# A nanobody against a Myroides DUF3887 domain-containing protein

Target sequence: MKKFLIVLFAAIVLVGCNQKSREMGDEQAGKTLVGWYYYNLMENEINSLPKYLDEDFDKNVSQSDFFNQLKSRTEQYGPVEKAVLKDWKMVDTNKKQKIKKYEFTYDVKYEKGSSAVEKFYLIKRGDDLKIAKVEF

Starting nanobody: EVQLVESGGGLVQAGGSLGLSCSASGLDVESSVMGWYRQAPGKQREFVARIDTDGSIKYADTVKGRFTISRDNAKNTVYLQMNSLKPEDTAVYYCSSIPPNIERYWGQGTLVTVSS

A model of the two together, with the target as the first chain:
Amino acid sequence: MKKFLIVLFAAIVLVGCNQKSREMGDEQAGKTLVGWYYYNLMENEINSLPKYLDEDFDKNVSQSDFFNQLKSRTEQYGPVEKAVLKDWKMVDTNKKQKIKKYEFTYDVKYEKGSSAVEKFYLIKRGDDLKIAKVEF
Amino acid sequence: EVQLVESGGGLVQAGGSLGLSCSASGLDVESSVMGWYRQAPGKQREFVARIDTDGSIKYADTVKGRFTISRDNAKNTVYLQMNSLKPEDTAVYYCSSIPPNIERYWGQGTLVTVSS
């Protein structure tokens, strides 16, 4: 009776730790991905951004139009000065295709004093996490 | 509190040399993207040089071969060695830092004047 209860408790703890570790891993990966996106914007390295974008990014807006929008925003507001993660959540999963979808929301300050809330739609395909959409 | 303090600015004749320093506190230079920017009167602030956390360096085309960025992690300091100075290099030079928390910090600037 005691040994059986100890084994059940240990199994529950191990399962919980695995789920928590996977969730923390995807959160950290999402923060890292969006961090590189903002870093490249702050250094005016727009030509480096395509490697962070999902293959289906163009379904919402062409990369050319998106980069023109980023350049226009930089002219109007100045470069990004600060970006702080406000919230994140997993919004979809497809276990069969190994796809997970996330929303990451950032509070952004620009050098000319304007502020914005910017949302990132992230998609994980297997172990590969990319940006599928950015909302300003 | 993050502080970036530039020093070494001054008046120099064209063709001369000047070394700038940026002393940092409240962040680690080694784990931050460190850079130099400059702003001439009536112009927008422009990129001069950057040293990334992995040691990769980038220069603006207008200063390549004349300017050298370096860092001393033990002193928590970044340097800009400026050689073969031209009157168009006249500007306020700003130290910049982007630490891992994705926030850019600026120093107060140091004036460099290059006389013809």

The site on this DUF3887 protein comprises a helical surface from G35 to E43, strand residues E81 to A83, and loop residues E45 and E111. The target's Y39 and M42 offer hydrophobic packing, its glutamates attract basic side chains, and its strand offers backbone hydrogen bonds to CDR3, the nanobody's third binding loop. Numbering is sequential along each chain and follows no antibody scheme. All structures and binding effects here are computed rather than measured.

Trial 1. The starting design, our first reference, receives I102M/R104K in CDR3. I102 rests on target G35 and pairs backbones with A83. R104 packs and hydrogen-bonds with target M42, forms a salt bridge to E43 and pairs backbones with E81. The combination is predicted to weaken binding, and no reliable pose emerges. Lysine keeps the charge but may not reproduce arginine's hydrogen bonding, though either replacement could be responsible.

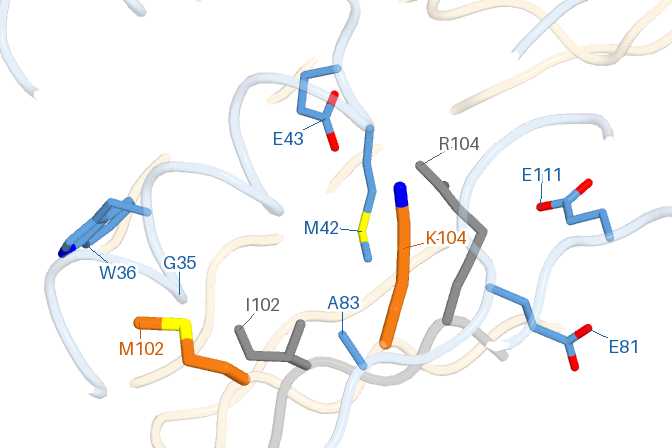
I102M/R104K, with old side chains gray, new ones orange, and target residues including G35, M42 and E43 blue. Throughout, dashed lines are the polar contacts of just the one model drawn; the text counts only contacts that most of the models share.

Trial 2. K58E/I102G alters the CDR2 lysine that bridges to target E45 and the isoleucine lying on target G35. The calculation disfavors it and leaves the pose uncertain. Like charges may repel at E45, while glycine probably sacrifices packing and loosens the loop.

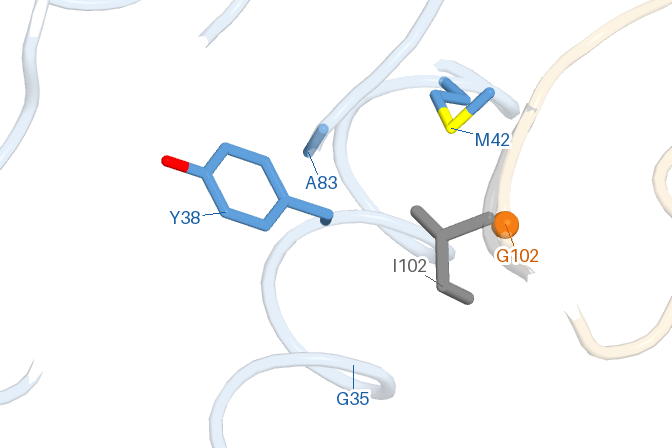
I102G overlaid on the reference pose, near target G35, Y38, M42 and A83.

Trial 3. S32N/S56A/P100S changes one residue in each binding loop, none in steady contact with the target. The result is a predicted loss, with no dependable pose. The contacts do not explain it.

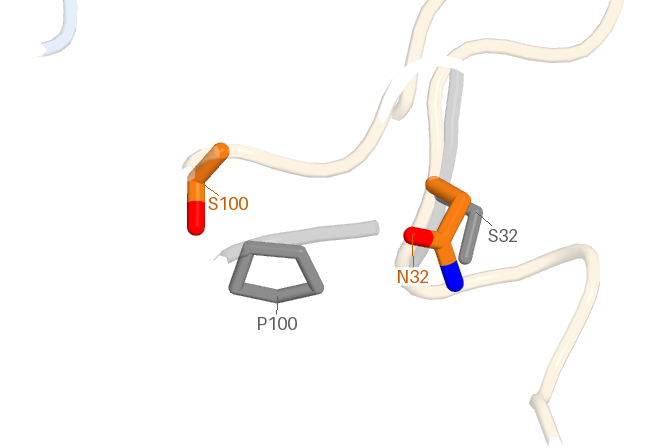
P100S/S32N overlaid on the reference pose, with no target residue near enough to draw.

Trial 4. V33I/D52W/R104Y replaces V33, which packs against target Y39, D52, which hydrogen-bonds to that tyrosine, and R104, the partner of target E43. It is predicted to be harmful, and the binder cannot be placed reliably. Tyrosine cannot keep arginine's salt bridge, and added bulk near Y39 may also matter.

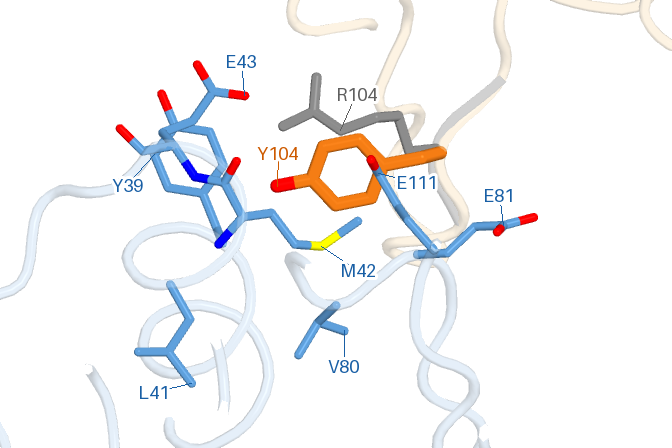
R104Y laid onto the reference pose, beside target M42, E43 and E81.

Trial 5. D28L/T53P/P99T changes a residue in each loop, all without steady target contacts. A large gain is predicted, and this design becomes the reference. Binder P53 now packs against target F4, and the unchanged I102 adds packing with target Y38 and A83. L28 and T99 make no lasting contact, so altered loop shapes may seat the binder better, but no replacement can be credited alone.

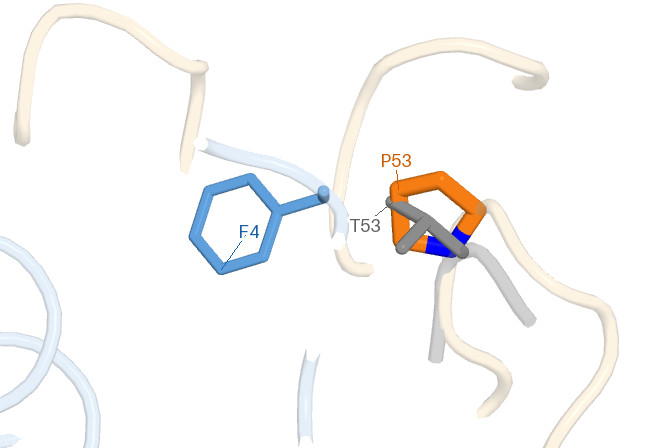
T53P beside target F4.

Trial 6. P53N/K58S/E103Q replaces the proline on target F4 and the residues forming salt bridges to target E45 and K82. Binding is predicted to weaken. N53 and S58 have no steady partners, Q103 keeps only its packing on target K82, and I102 leaves target G35. Losing both charge pairs and some packing plausibly accounts for the decline.

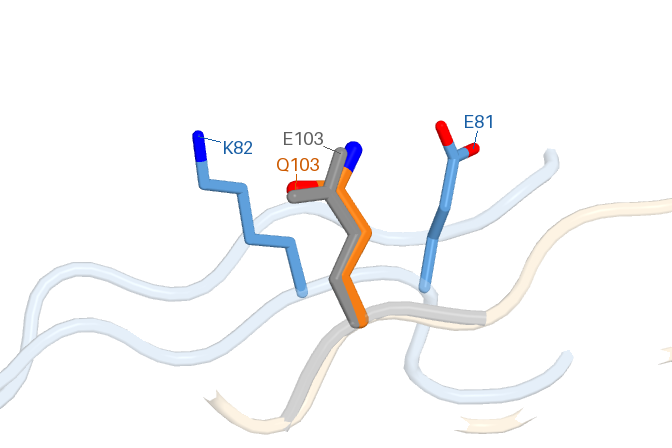
E103Q beside target E81 and K82.

Trial 7. I98V/I102K changes two CDR3 isoleucines: I98 lies against target Y39, M42 and E43, and I102 against target G35, Y38 and A83. The pair is predicted to be severely damaging and yields no trustworthy pose. Valine may leave a gap, while lysine would bring a charge into largely nonpolar surroundings.

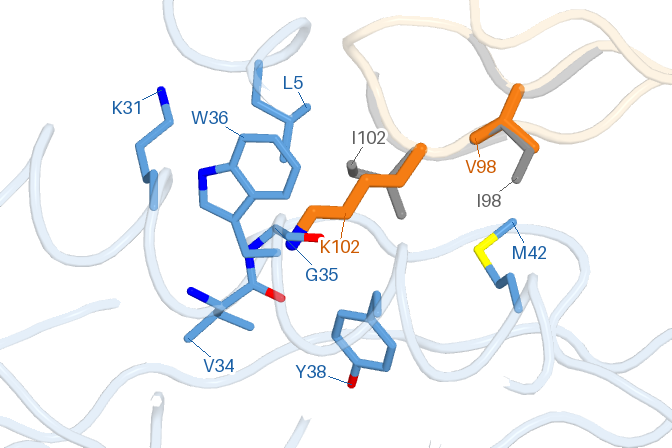
I98V/I102K overlaid on the reference pose, with target G35, Y38 and M42.

Trial 8. In S31E/P100A/I102L, the outgoing S31 grazes target F4, P100 packs against target L8, and I102 sits between the target's helix and strand. The calculation strongly disfavors this variant, and its placement is unclear. Removing proline's rigidity and moving the side-chain branch at 102 may together unsettle CDR3.

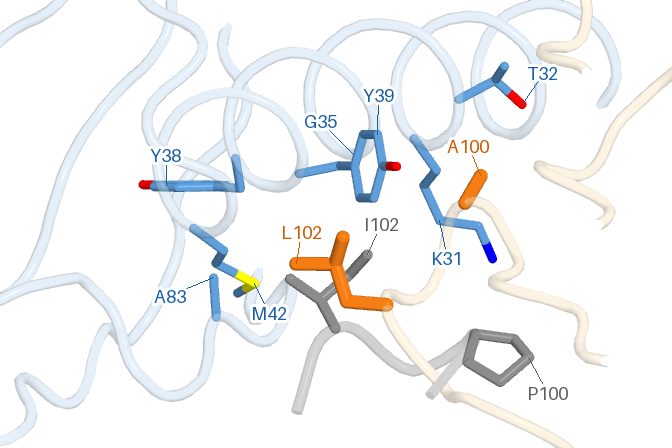
P100A/I102L near target G35, Y38, Y39 and A83.

Trial 9. D52M/S56I/I102L combines the same leucine with replacements of D52, which touches target K2 and hydrogen-bonds to Y39, and S56, which has no steady partner. A loss is predicted, and the pose shifts. M52 packs against target Y39, and I56 brushes target K51. L102 contacts target Y38, Y39 and M42 but lacks the backbone bond to A83, and binder R50 loses its salt bridge to target E43. The new packing apparently fails to repay those polar losses.

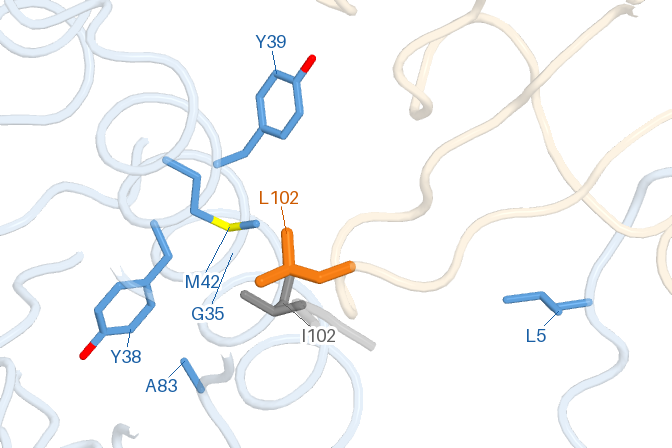
I102L among target G35, Y38, Y39, M42 and A83.

Trial 10. I98P/N101D/I102V changes both isoleucines on the target helix, plus N101, which lightly touches target A83. The predicted loss is large, with no credible pose. Proline may distort CDR3, and valine offers less packing surface.

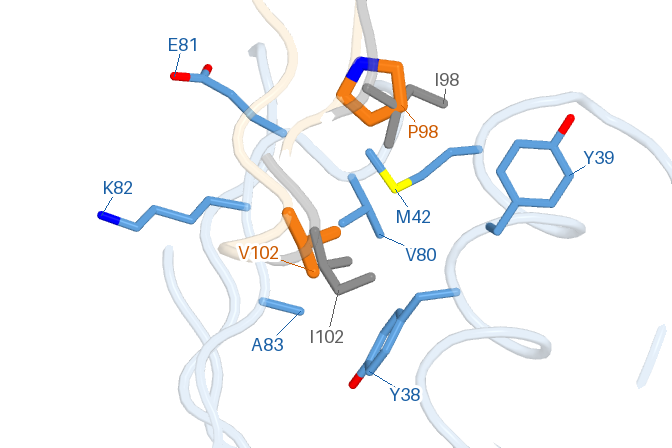
I98P/I102V laid onto the reference pose, near target Y38, Y39, M42 and A83.

Trial 11. P100A/R104N replaces the proline on target L8 and the arginine linking target M42, E43 and E81. It is predicted to be very harmful, leaving the complex poorly defined. Short, neutral asparagine probably cannot maintain arginine's network, although P100A may contribute.

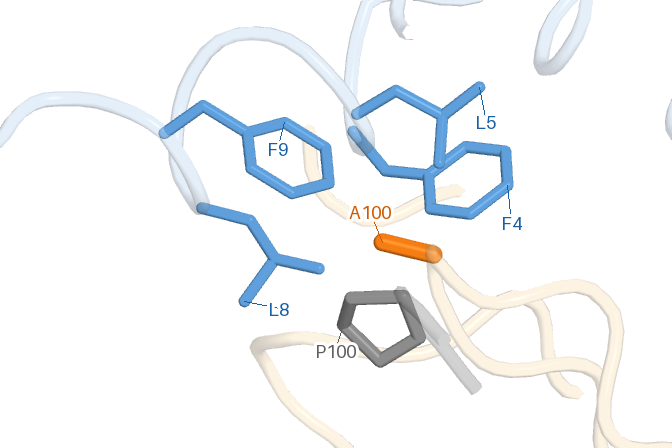
P100A overlaid on the reference pose, beside target F4, L5, L8 and F9.

Trial 12. P53Y/N101V alters the proline against target F4 and the asparagine skimming target A83. Binding is predicted to weaken greatly, and no pose is convincing. These modest contacts hardly explain so large an effect, so loop conformation may be involved.

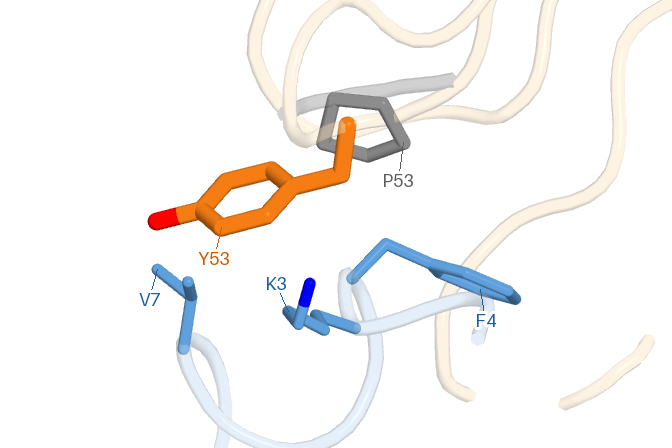
P53Y laid onto the reference pose, near target K3, F4 and V7.

Trial 13. I102L/R104K makes conservative replacements at the residues that pair backbones with target A83 and E81. The calculation strongly disfavors them and finds no reliable placement. As in trial 1, keeping hydrophobicity and charge seems insufficient, perhaps because side-chain shape helps align the backbone.

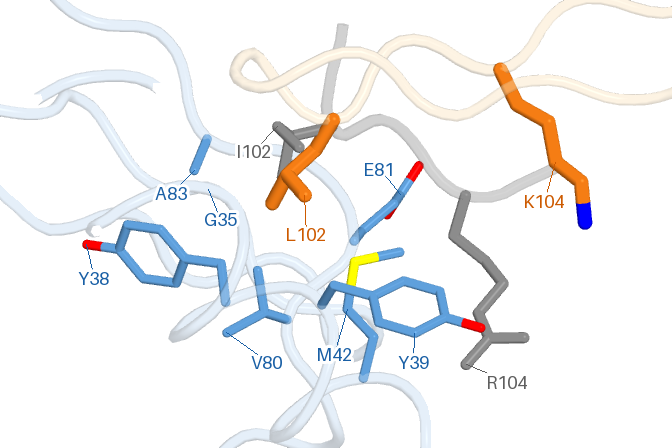
I102L/R104K with target Y38, M42, E81 and A83.

Trial 14. I98V/I102L shortens the side chain on target Y39, M42 and E43 and reshapes the one on target G35, Y38 and A83. A large predicted loss follows, without a dependable pose. Both remain hydrophobic, which suggests that precise fit matters at one or both positions.

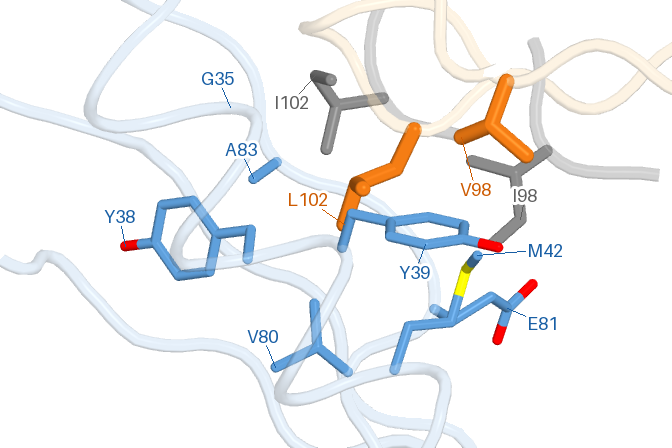
I98V/I102L beside target G35, Y38, Y39 and M42.

Trial 15. P53I/D54W/R104I replaces P53 on target F4, D54 in glancing contact with target K3, and the arginine bridging to target E43. It is predicted to be highly damaging, and the pose is unresolved. Losing arginine's polar contacts is a plausible cause, though the bulkier CDR2 could also interfere.

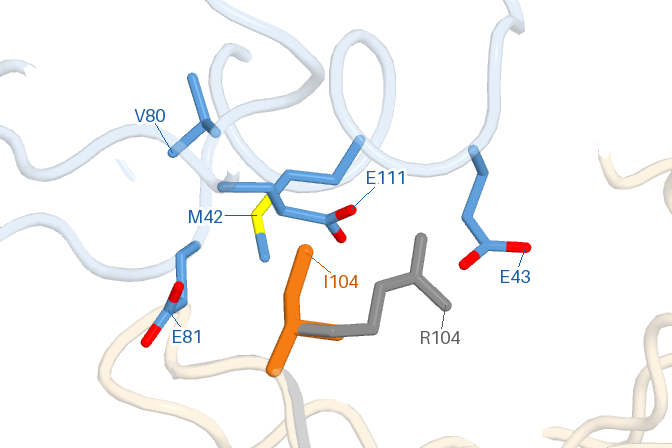
R104I overlaid on the reference pose, near target M42, E43, E81 and E111.

Trial 16. S31G/D52M replaces the serine grazing target F4 and the aspartate contacting target K2 and Y39. It is predicted to strengthen binding greatly and becomes the reference. M52 packs against target W36 and Y39, while G31 just brushes Y39. Binder P53 gains packing on both aromatic residues, and V33 on target E43. Flexible, nonpolar methionine probably suits these rings, though glycine may help the loops settle. D52M also appears in trial 9, so its accompanying replacements evidently matter.

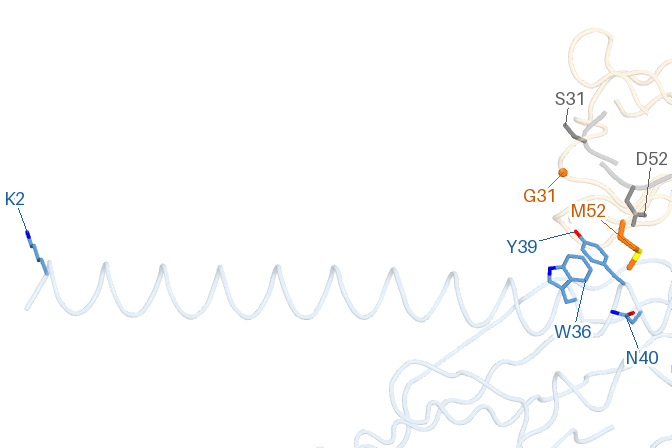
S31G/D52M with target K2, W36, Y39 and N40.

The best design overall comes from trial 16 and carries D28L/S31G/D52M/T53P/P99T.

Final sequence: EVQLVESGGGLVQAGGSLGLSCSASGLLVEGSVMGWYRQAPGKQREFVARIMPDGSIKYADTVKGRFTISRDNAKNTVYLQMNSLKPEDTAVYYCSSITPNIERYWGQGTLVTVSS

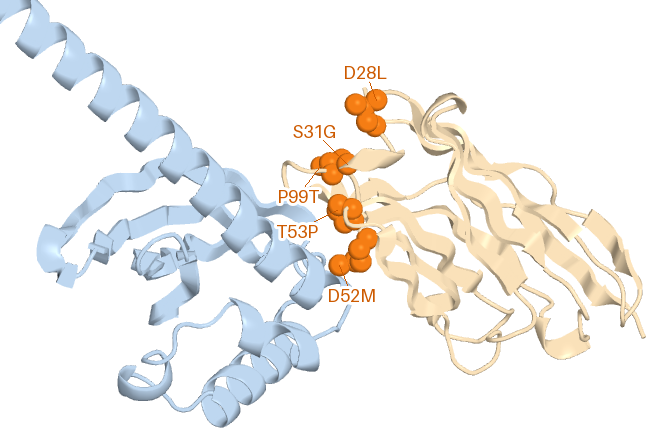
The final complex, with the target pale blue, the binder pale orange, and side chains that differ from the start as orange spheres.

The predictions favor a binder that covers the target helix with well-fitted nonpolar side chains. Binder M52 and P53 lie on target W36 and Y39, while V33 and I98 cover target Y39 and E43, with I98 also reaching M42. Binder I102 joins helix packing to a backbone bond with target A83.

Around this core, the calculation favors complementary charges: binder R50 with target E43 and E45, K58 with target E45, E103 with target K82, and R104 with target E43. R104 also bonds to the target backbone at M42 and E81.

The changes to avoid are those that remove these charge pairs or replace binder I98, I102 or R104, even conservatively. Every such variant is disfavored, as is every one that replaces P53, although replacements always come in groups and their individual effects remain inferences. Both predicted gains keep I98, I102 and R104 while extending the packing around them.